A binder for the cold-shock protein of Mesorhizobium faces a mixed surface. Aromatic rings lie exposed on the target's strands, with lysines and acidic side chains scattered around them, so covering the greasy part means living next to charges of both signs.

The target sequence is: MVRPQTQFATRGTVKWYSAEKGFGFIAPEGGGKDVFVHASALSRSGLSALAEGQKVLFEQGPGKKGLEVQTIRIG

We start from an 86-residue helical minibinder: GYSEIERMVIALFKKIAEGKADNLIDKLEDVIEDFSLNELRRMIRVMKRERRYYKRNSRKYRRNKRKFDRLYNKLYRIVKRKLKEQ

Modelled complex:
């Protein structure tokens, strides 16, 4: 079993994303509350969109109104 | 499009039924500000349909009824307010 070396990296699955609306949400692996992702986080990571069911590795942190995805990559 | 709105509402209602939507509802309030009137009307129709479905067909709804109803009512008030503002 491999554990992340950083306390911010989390594996998850994209539950929904709309490139038109510019947001979505991700279900963390192991359970818990879904995490909001804005299109700007994708842009910072070189991504333009996510697909429903896509496996990802992401870091979350404070946004304007609570926790949201800060960095994300396909994984 | 309308299929994206429907899929979003369906996914959200699964999380509401599991009691895992608290943070998402607050975030959605901001993003639906940009939804068109037709999209908001579609959202209301799908929300009503999904609530009826979960009430009849989900053990998770029955287990989480109090929290489900609270989150549903909050989302419904947000969408209705946005409709009135447009």
């Amino acid at each position: 079993m491999v554990r992340p070396q950083t306390q911010f990296a989390t594996r998850g699955t994209v539950k929904w994303y709309s490139a038109e609306k510019g947001f979505g949400f991700i279900a963390p692996e192991g359970g818990g509350k879904d995490v909001f992702v804005h299109a700007s986080a994708l842009s910072r990571s070189g991504l333009s969109a996510l697909a429903e069911g896509q496996k990802v590795l992401f870091e979350q942190g404070p946004g304007k109104k609570g926790l949201e995805v800060q960095t994300i990559r396909i994984g | 499009g309308y299929s994206e709105i429907e899929r979003m509402v369906i996914a959200l209602f699964k999380k509401i039924a599991e009691g895992k939507a608290d943070n998402l509802i607050d975030k959605l309030e901001d993003v639906i500000e940009d939804f068109s009137l037709n999209e908001l009307r579609r959202m209301i129709r799908v929300m009503k349909r999904e609530r009826r479905y979960y009430k009849r067909n989900s053990r998770k709804y029955r287990r989480n009824k109090r929290k489900f109803d609270r989150l549903y009512n909050k989302l419904y008030r947000i969408v209705k307010r946005k409709l009135k503002e447009q």

Every structure and binding effect here, however plausible, is computed rather than measured. Each variant is built on the running best, and its mutations carry forward only if it improves on that design.

## Variant 1: L24A

L24A shortens a leucine in the binder's second helix. Its contacts are unknown, because the starting design cannot be placed reliably on the target. Our model suggests that L24A hinders recognition of the target. The variant's placement is also uncertain, so lost hydrophobic surface is only a guess at the cause.

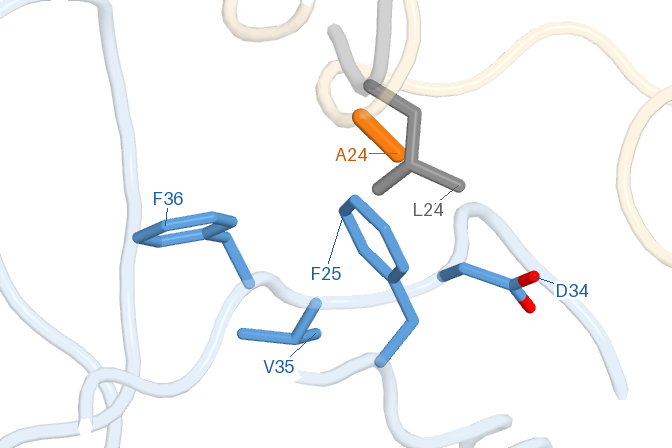
L24A is shown near target F25, D34, V35 and F36, with the old side chain gray, the new one orange and target residues blue. These views use one predicted model apiece and draw its polar contacts as dashes; the text follows the consensus of the predictions, so the two can differ.

## Variant 2: D34N

D34N removes a negative charge from binder helix 2, again with no known contacts. Against the target, this variant is predicted to perform worse than the running best. It finds no dependable binding mode that could explain why.

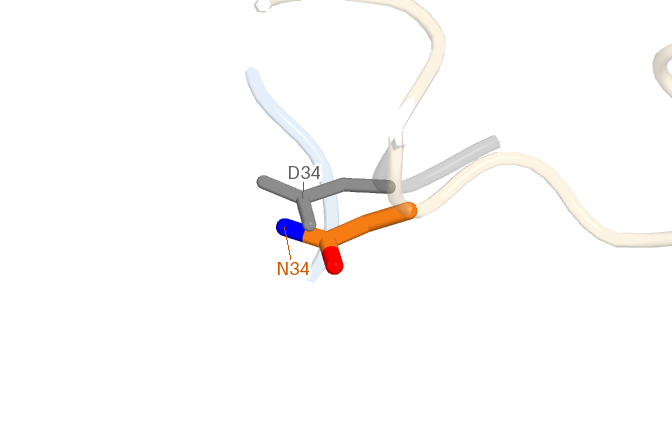
D34N is shown with the old binder laid onto the new pose and no target residue close enough to draw.

## Variant 3: I25V

I25V trims one carbon from a helix 2 residue whose partners are likewise unknown. When it is introduced, the modelled complex is tighter, and V25 carries forward. The binder can now be placed on the target, yet V25 makes no lasting contact there. The effect may be indirect, perhaps through helix packing.

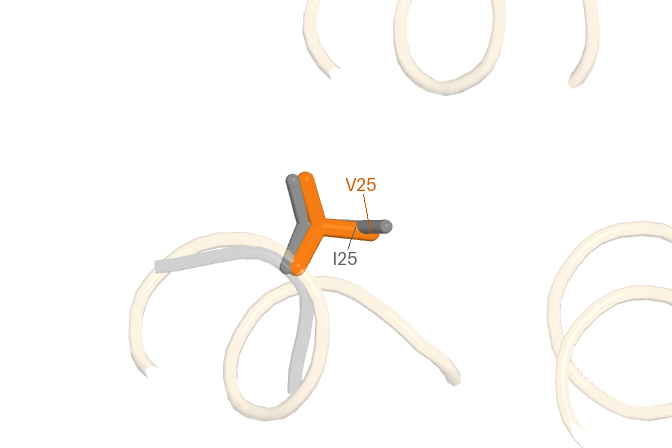
I25V is shown with no target residue within drawing range.

## Variant 4: L24Y

L24Y replaces a leucine that now rests against target F25, D34 and F36. Under this mutation, predicted affinity drops sharply. The binder loses its defined placement, suggesting that a large, rigid ring with a polar tip fits this spot poorly.

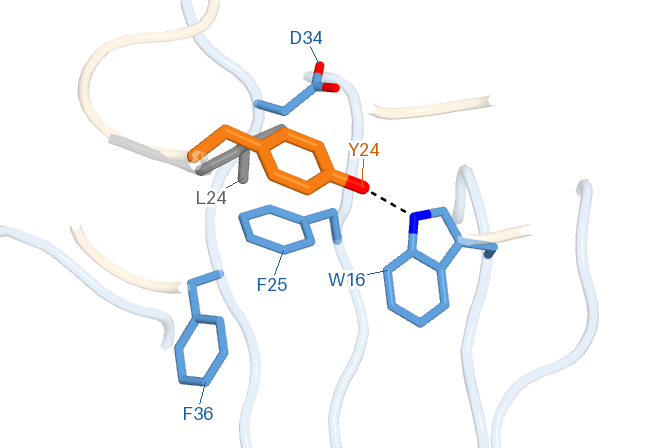
L24Y is shown beside target W16, F25, D34 and F36.

## Variant 5: K27Y/R66P

Binder K27, in helix 2, lies against target F36, K65 and G66 and forms a salt bridge with target E68. Binder R66, in helix 4, has no regular partner on the target. Our model suggests that K27Y/R66P greatly enhances recognition, and both mutations are kept.

Y27 leans on target F36, K65 and E68, and hydrogen-bonds to E68 and the backbone of target K64, K65 and G66. Nearby, binder G19 and D22 gain contacts with target K33 as binder K20 loses one. Tyrosine plausibly suits a spot where an aromatic surface meets exposed loop backbone. P66 stays off the interface, but the two mutations arrive together and their effects cannot be separated.

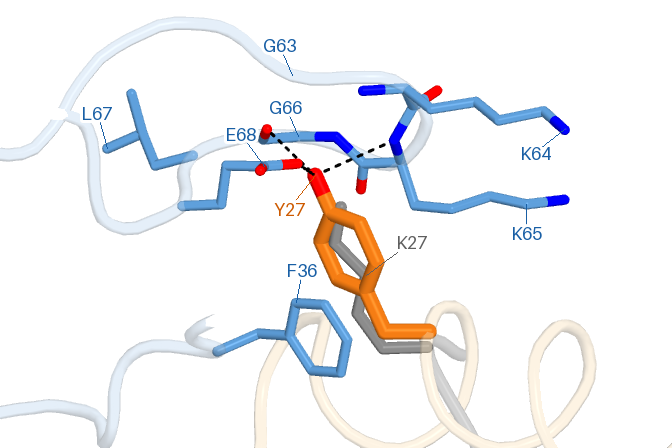
K27Y is shown with target F36 and the stretch from G63 to E68.

## Variant 6: D26P

D26P replaces a helix 2 aspartate that touches target K65. The variant is predicted to perform on par with the running best, so D26 stays. Proline keeps the K65 contact, hinting that a negative charge is not essential here.

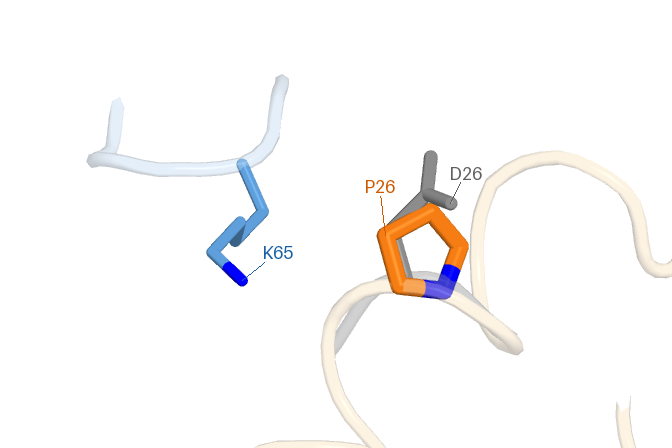
D26P is shown next to target K65.

## Variant 7: L24F/Y27F

L24F/Y27F changes both the leucine on target F25, D34 and F36 and the tyrosine bonded to the target's K64–G66 loop and E68. With both introduced, the computed complex is much weaker. No reliable placement survives. F24 may be too bulky, as Y24 appears to be, and F27 lacks tyrosine's hydrogen-bonding hydroxyl. Either or both could be responsible.

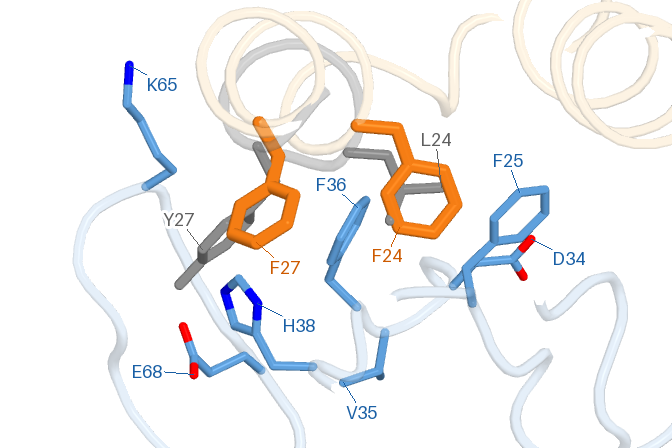
L24F/Y27F is shown among target residues including F25, D34, F36, K65 and E68.

## Variant 8: M8I

M8I alters a helix 1 methionine that sits on target W16. Under M8I, predicted affinity goes down. Isoleucine reaches target W16, K21 and F23, but backbone hydrogen bonds from binder E4 to target W16 and binder G19 to target K33 disappear. The stiffer, branched side chain may nudge the helix out of position.

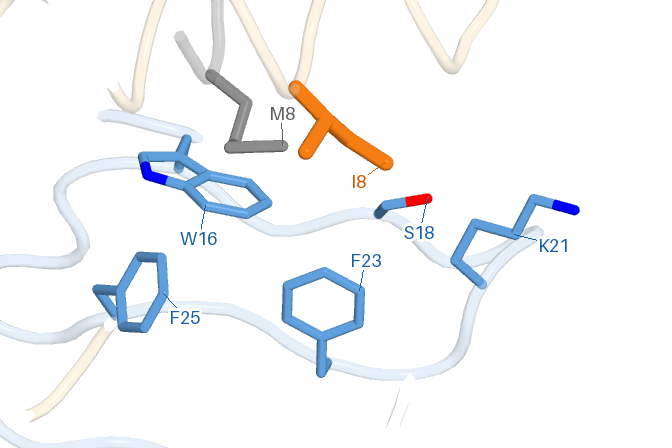
M8I is shown with target W16, S18, K21, F23 and F25.

## Variant 9: K20H/L28W

In binder helix 2, K20 shares a backbone-to-backbone hydrogen bond with target D34, while L28 covers target F23. Our model suggests that K20H/L28W severely hinders recognition. H20 only grazes target K33, and W28 scarcely reaches target F25. An oversized tryptophan could be unseating the helix, though the histidine may also contribute.

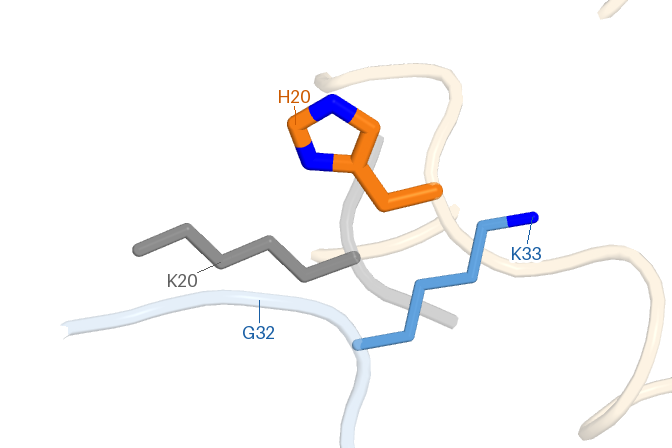
K20H is shown near target G32 and K33.

## Variant 10: D26H

D26H returns to the binder aspartate beside target K65. Against the target, this variant is expected to perform worse than the running best. H26 keeps that contact and adds a backbone hydrogen bond, but binder G19 and K20 lose theirs to target K33 and D34. Since uncharged proline is tolerated, a shift caused by the larger ring seems likelier than a charge effect.

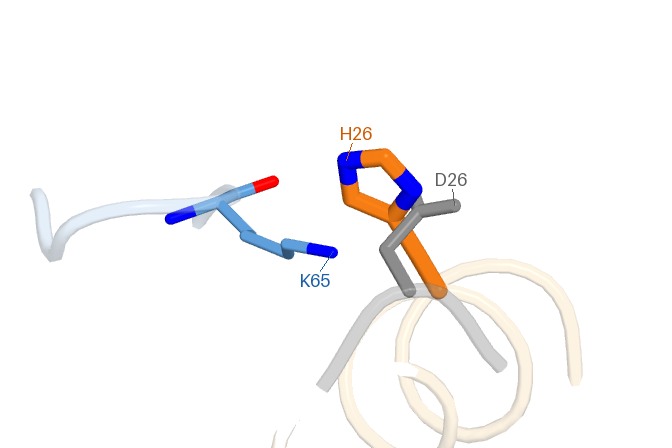
D26H is shown alongside target K65.

## Variant 11: D26E/F35R

D26E/F35R lengthens the acid touching target K65 and replaces a loop phenylalanine lying on target K21 and F23. When the pair is introduced, the modelled complex is far weaker. Its geometry becomes uncertain too. Trading a ring for a positive charge beside a target lysine is a plausible cause, but neither mutation is tested alone.

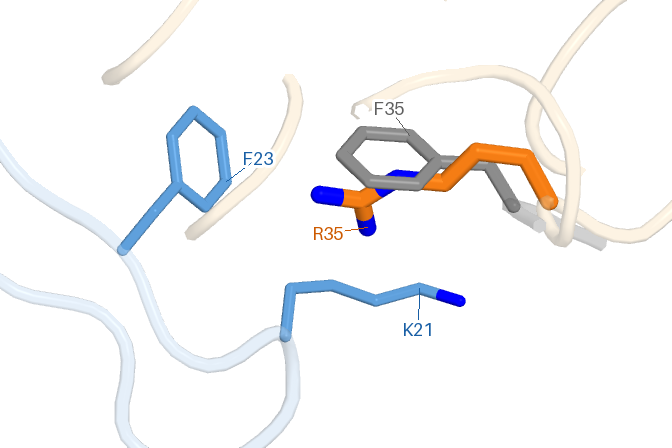
F35R is shown with target K21 and F23.

## Variant 12: E39T

E39T removes a helix 3 glutamate that forms a salt bridge with target K21 while sitting near the like-charged target E20. Under E39T, computed affinity falls steeply. Threonine merely brushes K21, and the backbone bonds from binder G19 and K20 vanish. The salt bridge apparently outweighs the neighbouring repulsion.

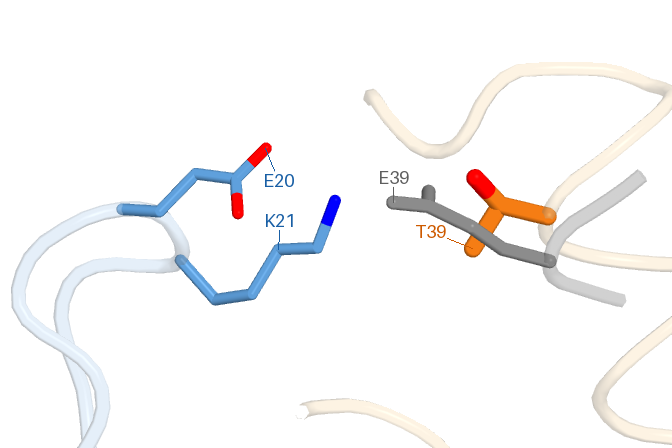
E39T is shown beside target E20 and K21.

## Variant 13: K15S

Binder K15, in helix 1, forms a salt bridge with target D34 but also presses against the target's own K15. Our model suggests that K15S strongly enhances recognition, and it joins the running best. Serine hydrogen-bonds to target D34, while target K15 now pairs with binder E18. Binder M8 and L12 also settle on target F25 in place of binder A11. The small, neutral residue probably relieves repulsion while still giving the aspartate a partner.

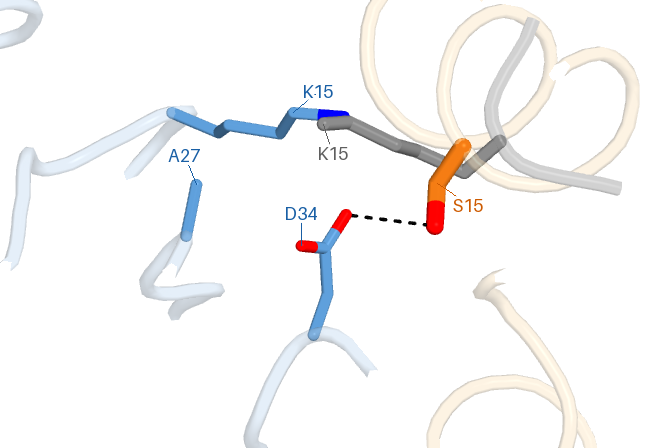
K15S is shown with target K15, A27 and D34.

## Variant 14: E4A

Binder E4, in helix 1, makes a backbone hydrogen bond to target W16, hydrogen-bonds to target S18 and lies near target E20. The E4A variant is predicted to match the running best and is not kept. Alanine only skims W16, while binder M8 and A11 gain contacts with target F23 and F25, respectively. That packing and reduced repulsion may offset the lost bonds.

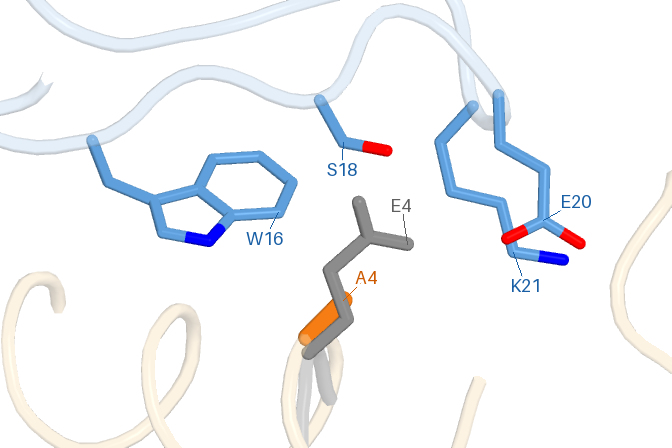
E4A is shown near target W16, S18, E20 and K21.

## Variant 15: V46A

V46A shrinks a helix 3 valine with no persistent target contact. When it is introduced, the predicted complex is about as tight as before, so V46 stays. Alanine is also off the interface, which probably explains the indifference.

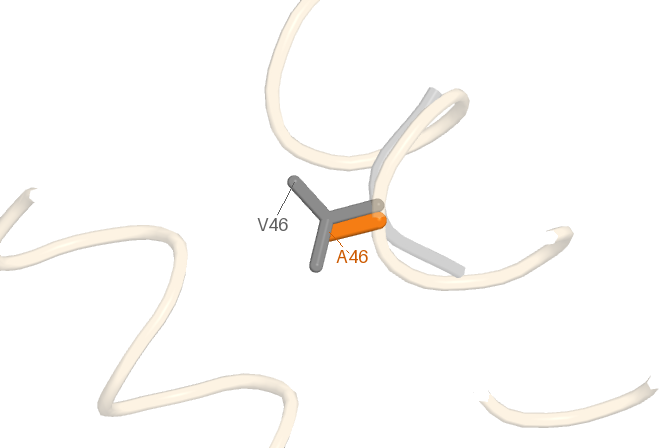
V46A is shown with no target residue near enough to include.

## Variant 16: E4A/R51M

E4A/R51M replaces the glutamate bonded to target W16 and S18, plus a helix 3 arginine with no consistent target partner. Under this pair, predicted affinity holds steady, and neither mutation is retained. A4 keeps the backbone bond to W16, and M51 remains unengaged, suggesting that neither original side chain adds much.

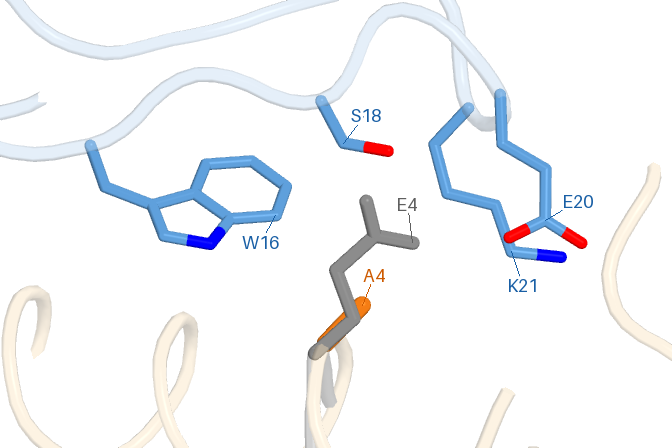
E4A is shown with target W16, S18, E20 and K21.

## Variant 17: G1S/E4A

G1S/E4A changes the binder's first residue, which brushes target E20, along with the same glutamate at target W16 and S18. Our model suggests that the pair has no real effect on recognition, leaving the running best unchanged. S1 finds no stable partner, and A4 only lightly meets target W16, S18 and E20. This end of the binder seems forgiving.

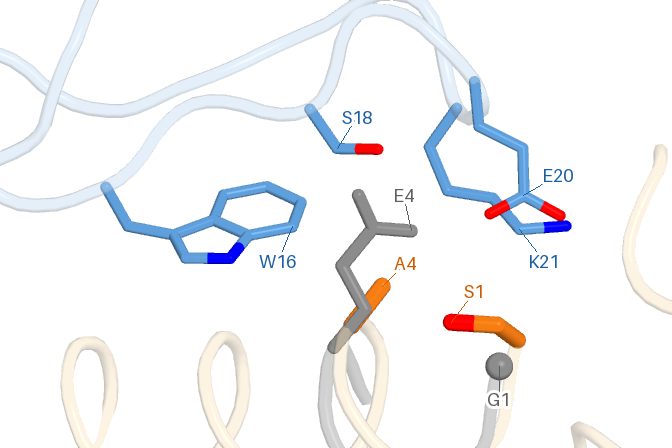
G1S/E4A is shown beside target W16, S18, E20 and K21.

## What this target wants

The overall best is variant 13, which carries K15S/I25V/K27Y/R66P. It is predicted to bind far better than the start, with a confidently modelled interface.

Its sequence is: GYSEIERMVIALFKSIAEGKADNLVDYLEDVIEDFSLNELRRMIRVMKRERRYYKRNSRKYRRNKPKFDRLYNKLYRIVKRKLKEQ

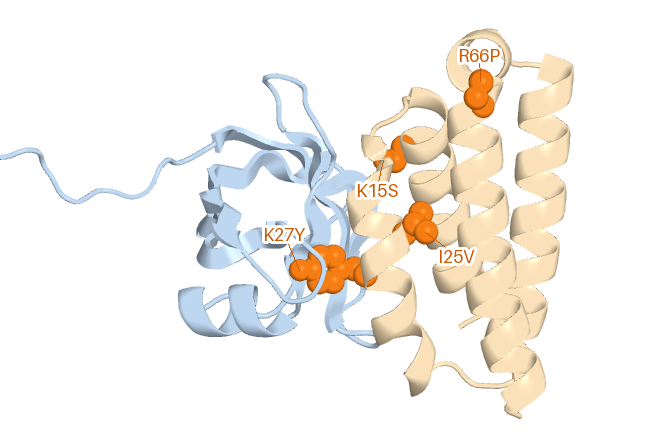
The final complex is shown with the target pale blue, the binder pale orange and side chains that differ from the start as orange spheres.

The predictions favor a well-fitted hydrophobic cover for target W16, F23, F25 and F36, supplied by binder M8, L12, L24, L28, V31 and F35. Shape matters: leucine is preferred to alanine or tyrosine at binder position 24, and methionine to isoleucine at 8. At 27, the favored designs have a tyrosine, which can both lie on target F36 and hydrogen-bond to the adjacent loop.

Around that core, the predictions favor acids facing the target's lysines. Binder E39 pairs with target K21, binder E18 with target K15, binder D22 with target K33, and binder E29 and D30 with the target's K64/K65 loop. Binder position 15 does better with a small, neutral hydrogen-bonding residue, and backbone bonds from binder G19 and K20 accompany the best designs. Binder positions 1, 4, 46 and 51 tolerate the changes tried.

The computed results argue against placing a lysine against target K15, removing the acid at binder position 39 or putting histidine at 26. Larger rings at 28, arginine at 35 and loss of the hydroxyl at 27 also look risky, though that evidence comes only from paired mutations.